# Editing a nanobody against a DUF4926 protein

A glycine, the residue with no side chain, lies in a strand of our target, with hydrophobic and acidic residues nearby. The target is a DUF4926 domain-containing protein from Eubacteriales, possibly just one domain of it, and the binder is a nanobody.

Target sequence: MIIENPEIYFGKKIKVFSTSGRMTIGELYGYDYDFDDDGNEFLEFDVENENGLLIGFTEDEIKRIEIVGGRE

Starting nanobody: QVQLQESGGGLVQAGGSLRLSCAASRSISSFASMNWYRQPPGMQRELVATILFNGSTNYADSVKGRFTISRDRARNTVYLQMNSLKPEDTGVYYCNAVKIWGDVGRTYDYWGQGTQVTVSS

Predicted structure:
Amino acid sequence: MIIENPEIYFGKKIKVFSTSGRMTIGELYGYDYDFDDDGNEFLEFDVENENGLLIGFTEDEIKRIEIVGGRE
Amino acid sequence: QVQLQESGGGLVQAGGSLRLSCAASRSISSFASMNWYRQPPGMQRELVATILFNGSTNYADSVKGRFTISRDRARNTVYLQMNSLKPEDTGVYYCNAVKIWGDVGRTYDYWGQGTQVTVSS
């Protein structure tokens, strides 16, 4: 999934569905660019889960993102 | 592509103090946890202290009350303050960072080269 505007998730509880079928619940901590072994830039999407652990995702690993309780 | 470099080891008399540092080549805010391990002479590497991303800490029973793990996110550095050192604390101390990726729960460990701590009686 290409994430064009990650700011829409800040301050919100989200569900991240990975391409492997795993689901992570947490808050977007941040996003940052990194480089693979070939020097290609990629976006790292970091979510703090309910246990206080930071879980990272690349855009290729994300199937979809849902905002939990998005009616406000 | 994560590099960890320990420093601050050395020779100290029993009852003394040392502060170990571990500088990371990337933001330490990207790791699920950071840890200190030690390897005493002729023994297996053992976990000493953990700091989780949220700041929660855990210690081996043998060091509780004497050792403190802390971090400085602005300097990308994790510390181990070691007080009331004993000869049995002698060993090579390793910094470890754990990265967790959400795909299938993949976990990667990154290690420094180690720093020698020697506590003389």

Nothing here is measured at the bench: structures and effects on binding all come from computation. Numbering runs sequentially along each chain, with no antibody scheme. Residues belong to the binder unless marked as the target's. Each trial edits the template, meaning the best design so far.

## A32Y+I100S+W101G

Problem: In CDR1, A32 touches target L53. In CDR3, I100 rests on target I55 and pairs backbones with target G56, while W101 covers target E44, G56 and F57. What follows from A32Y+I100S+W101G?

Solution: Predicted binding is far weaker, and no reliable pose emerges. Stripping two large hydrophobic side chains may be responsible, though tyrosine could also crowd the interface.

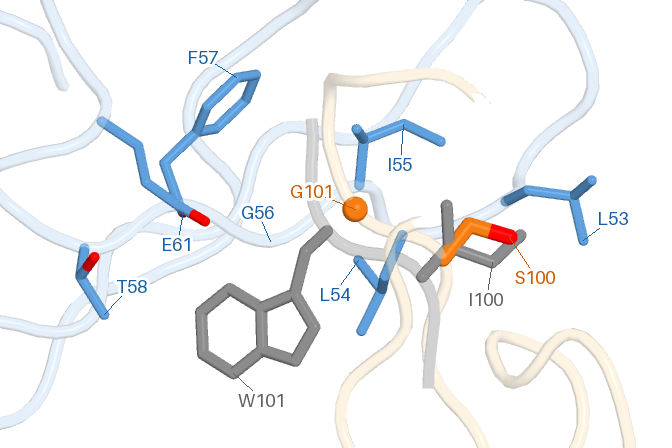
W101G and I100S near target I55, G56 and F57, with old side chains gray, new ones orange and target residues blue. Here and below, any dashes link polar atoms that lie close in one sampled model; the text goes by what most predictions agree on, which may be fewer bonds.

## G102M+R106Y

Problem: G102 forms a backbone hydrogen bond with target G56, and R106 a salt bridge with target E61. How does G102M+R106Y fare?

Solution: The model cannot place the binder with confidence, and predicted binding is much weaker. A side chain at 102 may fit poorly where the backbones meet, but the edits cannot be separated.

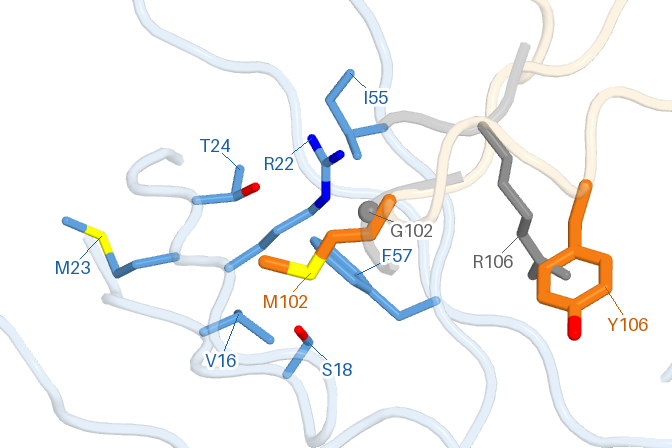
G102M and R106Y with target S18, R22, I55 and F57.

## I100Q+W101Y

Problem: I100Q+W101Y puts an amide in place of the isoleucine on target I55, and a smaller aromatic in place of the tryptophan on target F57. What happens?

Solution: Predicted binding is far weaker, again without a dependable pose. Both edits reduce nonpolar surface, which this strand plausibly needs.

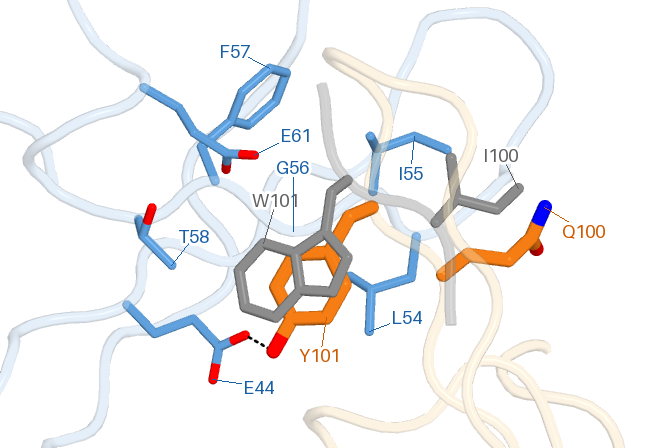
W101Y and I100Q beside target E44, I55, G56 and F57.

## S30F+F53Y

Problem: S30 only grazes target E44 and L54. F53, in CDR2, lies against target Y29, E48, L53 and L54. What does S30F+F53Y do?

Solution: Predicted binding is stronger, and this becomes the template. F30 settles against target Y29, D46 and L54, while Y53 moves to target G52 and L53. Q1, S29 and N54 each lose a contact, but the surface buried by the new ring probably helps compensate.

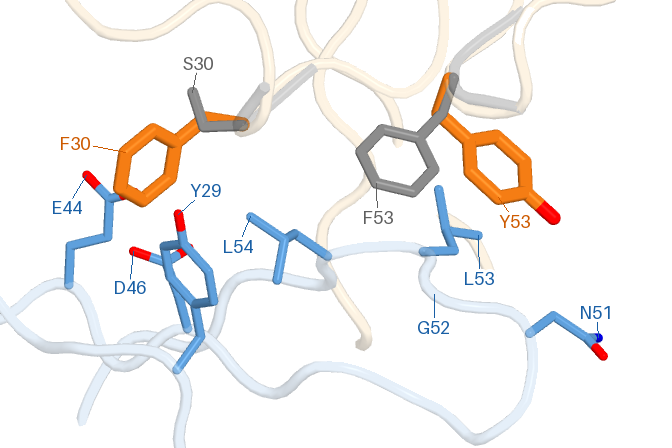
F53Y and S30F near target Y29, D46, G52, L53 and L54, with the old binder overlaid on the new pose.

## Y53F+I100L

Problem: Y53 touches target G52 and L53, and I100 now reaches target L53 and I55. What comes of the conservative pair Y53F+I100L?

Solution: The pair gives weaker predicted binding. F53 returns to target Y29, E48 and L54. L100 keeps its backbone bond but loses target I55, so isoleucine's branching may matter, as may the missing hydroxyl.

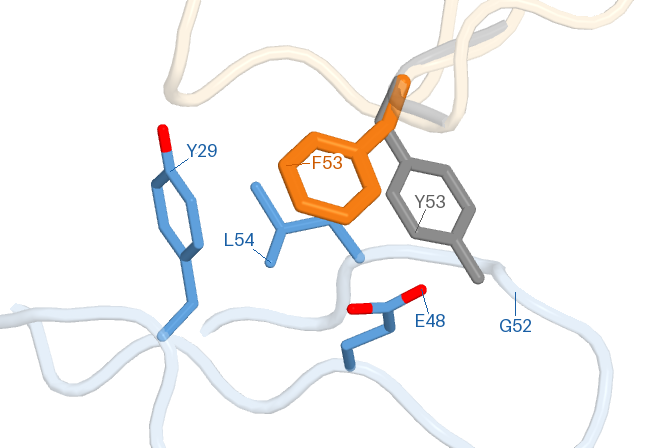
Y53F among target Y29, E48, G52 and L54, with the old binder superimposed on the new pose.

## Y53I+V104T

Problem: Y53I+V104T removes the ring beside target G52 and L53, and makes a valine that brushes target S20 and R22 polar. Which way does the prediction move?

Solution: Toward weaker binding. I53 meets target Y29, E48 and L54, while T104 stays peripheral. S29, L52 and N54 gain contacts, but F30 leaves target Y29 and R106 loses its salt bridge, suggesting a less favorable seating.

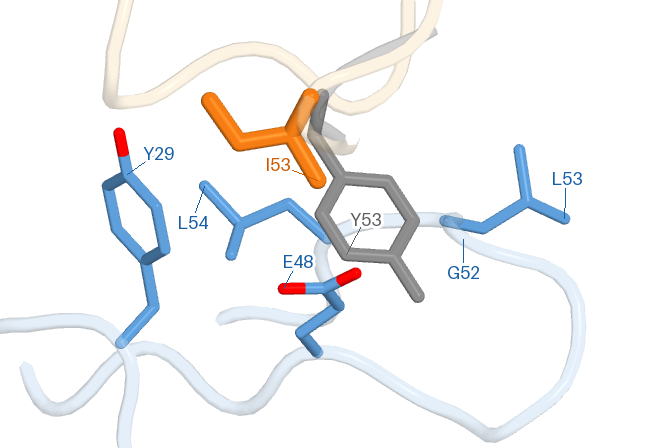
Y53I near target Y29, E48, L53 and L54, with the old binder laid over the new pose.

## I100R+G102L+G105E

Problem: I100 and G102 both bond to the backbone of target G56, whereas G105 has no lasting contact. What is the effect of I100R+G102L+G105E?

Solution: Predicted binding is much weaker, and the pose is uncertain. Charge beside hydrophobic target I55 and bulk at 102 are both plausible causes.

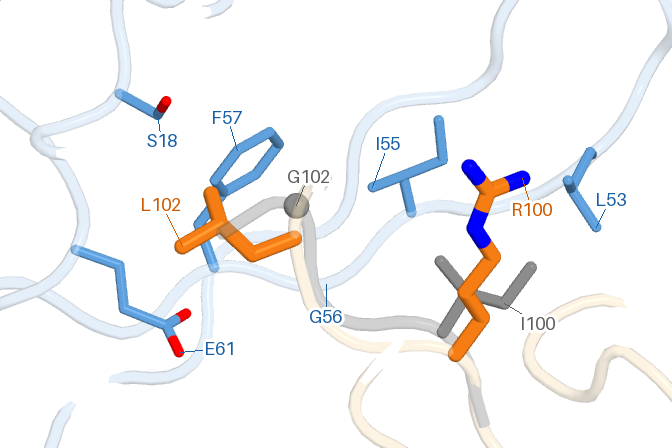
G102L and I100R near target L53, I55, G56 and F57.

## Y53W+D103S+V104I

Problem: Y53 sits on target G52 and L53, D103 hydrogen-bonds to target S20, and V104 skims target S20 and R22. What should we expect from Y53W+D103S+V104I?

Solution: Far weaker predicted binding. Yet W53 bonds to the backbone of target N51, S103 bonds to target E61, and I104 packs against target S20 and R22. Losing aspartate's bond may hurt, but the contacts do not explain so large a drop.

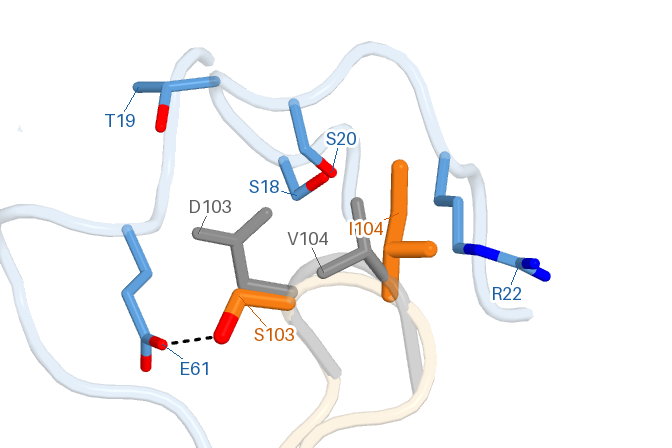
D103S and V104I with target S18, S20, R22 and E61.

## A32G+Y53F+W101Y

Problem: A32 now grazes target L53, Y53 touches target G52 and L53, and W101 spans target E44, G56, F57 and T58. How does A32G+Y53F+W101Y compare?

Solution: Predicted binding comes out far weaker. Y101 hydrogen-bonds to target E44 but misses target F57 and T58, so a single ring may be too small. F30 also leaves target Y29, and R26 loses a salt bridge to target E44.

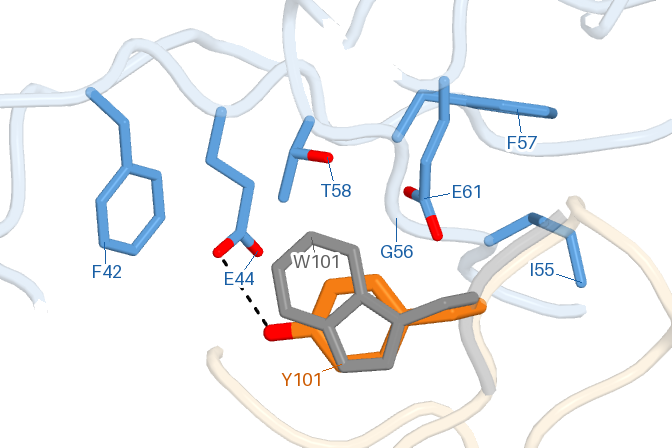
W101Y among target E44, G56, F57 and T58.

## F30S+K99R+W101Y

Problem: F30 lies on target Y29, D46 and L54, K99 forms salt bridges with target E44 and D46, and W101 reaches target F57 and T58. Where does F30S+K99R+W101Y lead?

Solution: To much weaker predicted binding. R99 keeps both bridges, S30 bonds to target D46, and Y101 bonds to target E44. These polar contacts apparently cannot replace the lost aromatic packing.

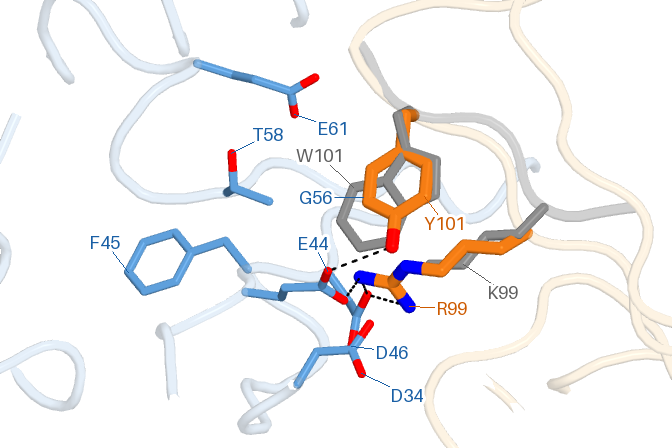
W101Y and K99R near target E44, D46, G56 and T58.

## S29D+K99H

Problem: S29 lightly touches target Y29 and L54, and K99 bridges target E44 and D46. What does S29D+K99H change?

Solution: Predicted binding is weaker. D29 remains marginal, and mostly neutral H99 manages only a hydrogen bond to target E44. F30 gains contacts while Y53 leaves target L53. Making the binder more negative probably suits this acidic patch poorly.

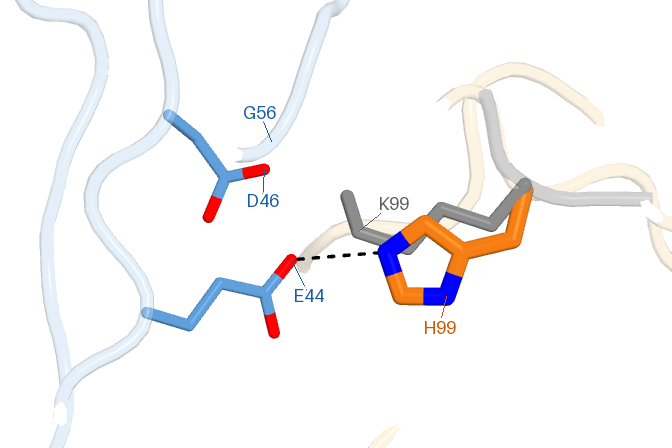
K99H beside target E44, D46 and G56.

## F31L+G105F+R106A

Problem: Neither F31 nor G105 holds a steady contact, while R106 pairs with target E61. What is the result of F31L+G105F+R106A?

Solution: Predicted binding is stronger, so all three edits enter the template. F105 lies against target R22 and I55, L31 grazes target L54, and A106 makes no lasting contact. D103 gains target S18, and F30 gains target Y31. The added packing likely outweighs the lost salt bridges of R106 and R26.

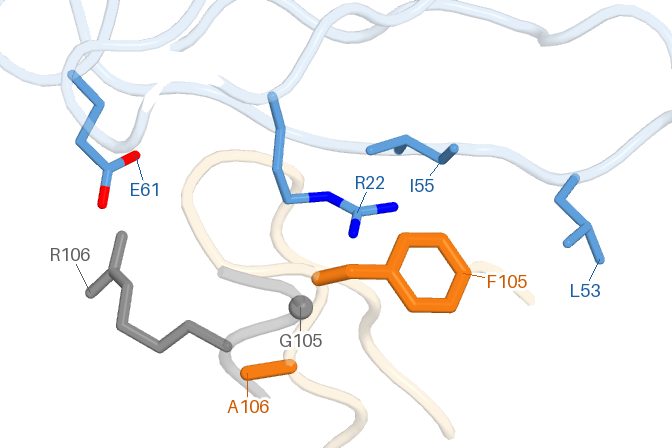
G105F and R106A with target R22, I55 and E61.

## F30K+Y53R

Problem: In the new template, F30 covers target Y29 through D32, D46 and L54. Y53 packs on target L54 and hydrogen-bonds to target Y29, E48 and G52. With acids nearby, how does F30K+Y53R do?

Solution: Binding is predicted to be far weaker. Salt bridges do form, from K30 to target D32 and D46 and from R53 to target E48. However, both positions leave target Y29, and D103 loses target S18. Exposed ion pairs seem a poor trade for fitted rings.

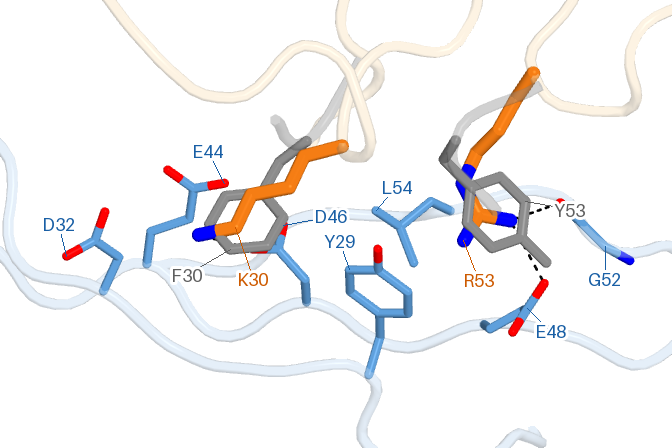
F30K and Y53R near target Y29, D32, D46 and E48.

## W101Y+D103G

Problem: W101 covers target F57 and T58, and D103 hydrogen-bonds to target S18, T19 and S20, close to the like charge of target E61. What does W101Y+D103G bring?

Solution: Much weaker predicted binding. G103 keeps only backbone bonds, Y101 again misses target F57 and T58, and F105 slips off target I55. Any relief from charge repulsion appears too small to cover these losses.

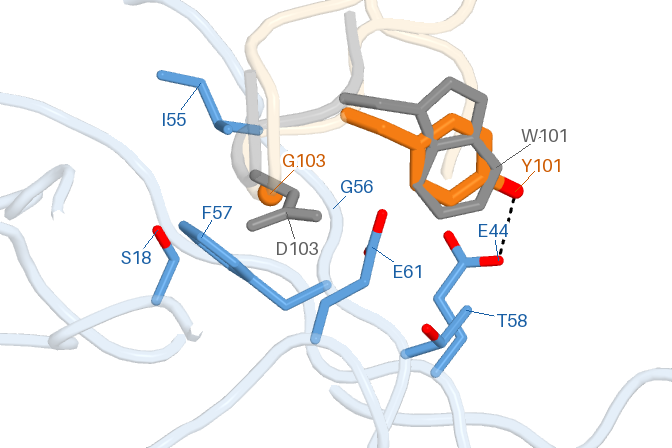
D103G and W101Y with target S18, E44, F57 and E61.

## G102L+F105E

Problem: G102 bonds to the backbone of target G56, and F105 rests on target R22 and I55. How is G102L+F105E received?

Solution: Predicted binding is far weaker. L102 keeps the backbone bond and touches target R22, I55 and F57, while E105 forms a salt bridge with target R22. But D103 loses contacts with target S18 and T19, so leucine may displace the loop. The missing ring could also contribute.

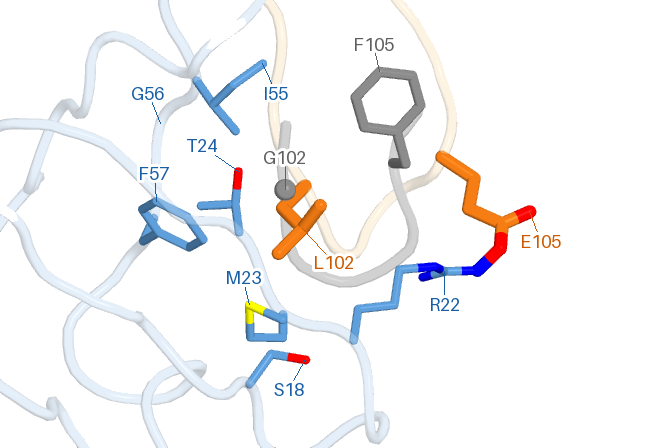
G102L and F105E near target S18, R22, I55 and F57.

## T107I+D109N

Problem: T107 and D109, both in CDR3, have no steady contact with the target. What is the outcome of T107I+D109N?

Solution: Predicted binding is stronger, and both edits are kept. Neither new residue holds a contact, so the interface offers no direct explanation. Removing a negative charge may help against an acidic target, or the loop may be better organized.

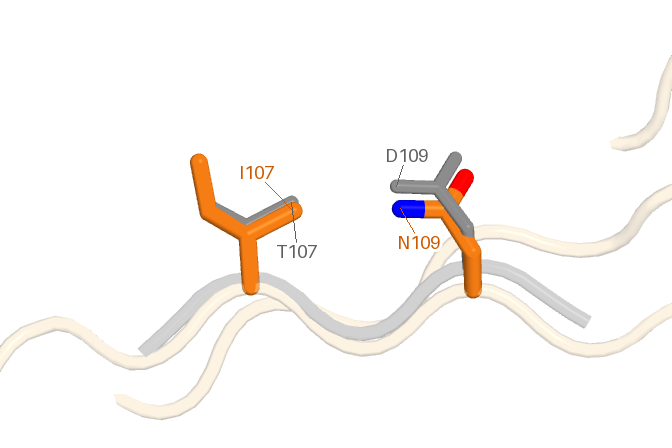
T107I and D109N, with no target residue near enough to be drawn.

## What this target wants from a binder

The best design carries S30F+F31L+F53Y+G105F+R106A+T107I+D109N. Its modelled interface is confident, and its predicted binding is far stronger than the starting nanobody's.

Final nanobody: QVQLQESGGGLVQAGGSLRLSCAASRSISFLASMNWYRQPPGMQRELVATILYNGSTNYADSVKGRFTISRDRARNTVYLQMNSLKPEDTGVYYCNAVKIWGDVFAIYNYWGQGTQVTVSS

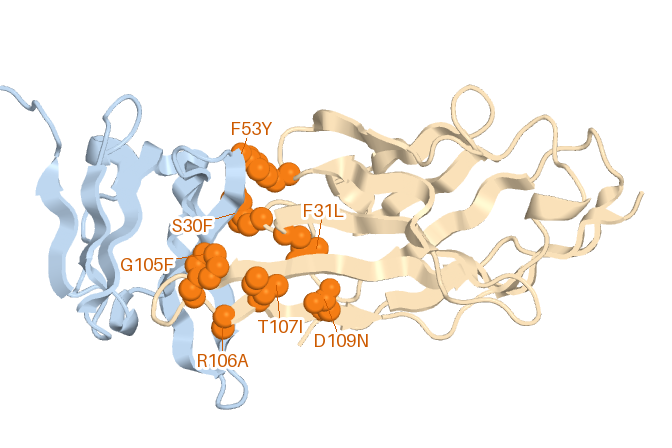
The final complex, with the target pale blue, the binder pale orange and side chains that differ from the start as orange spheres.

The predictions favor a CDR3 that pairs backbones with target G56 through I100 and G102, with a branched hydrophobe at 100 on target I55 and no side chain at 102. They favor tryptophan at 101 to reach target F57 and T58, a positive charge at 99 for target E44 and D46, and aspartate at 103 for target S18 through S20.

Around that core, aromatic rings do well: F30 across target Y29 through D32, Y53 by target E48 and G52 with a hydroxyl available for bonding, and F105 against target R22. R26 adds a salt bridge to target D34, whereas the bridge from R106 appears dispensable.

The predictions discourage shrinking W101, enlarging G102, removing D103, or trading these rings for charges, even when salt bridges result. Because every trial combines edits, each single-position preference remains an inference.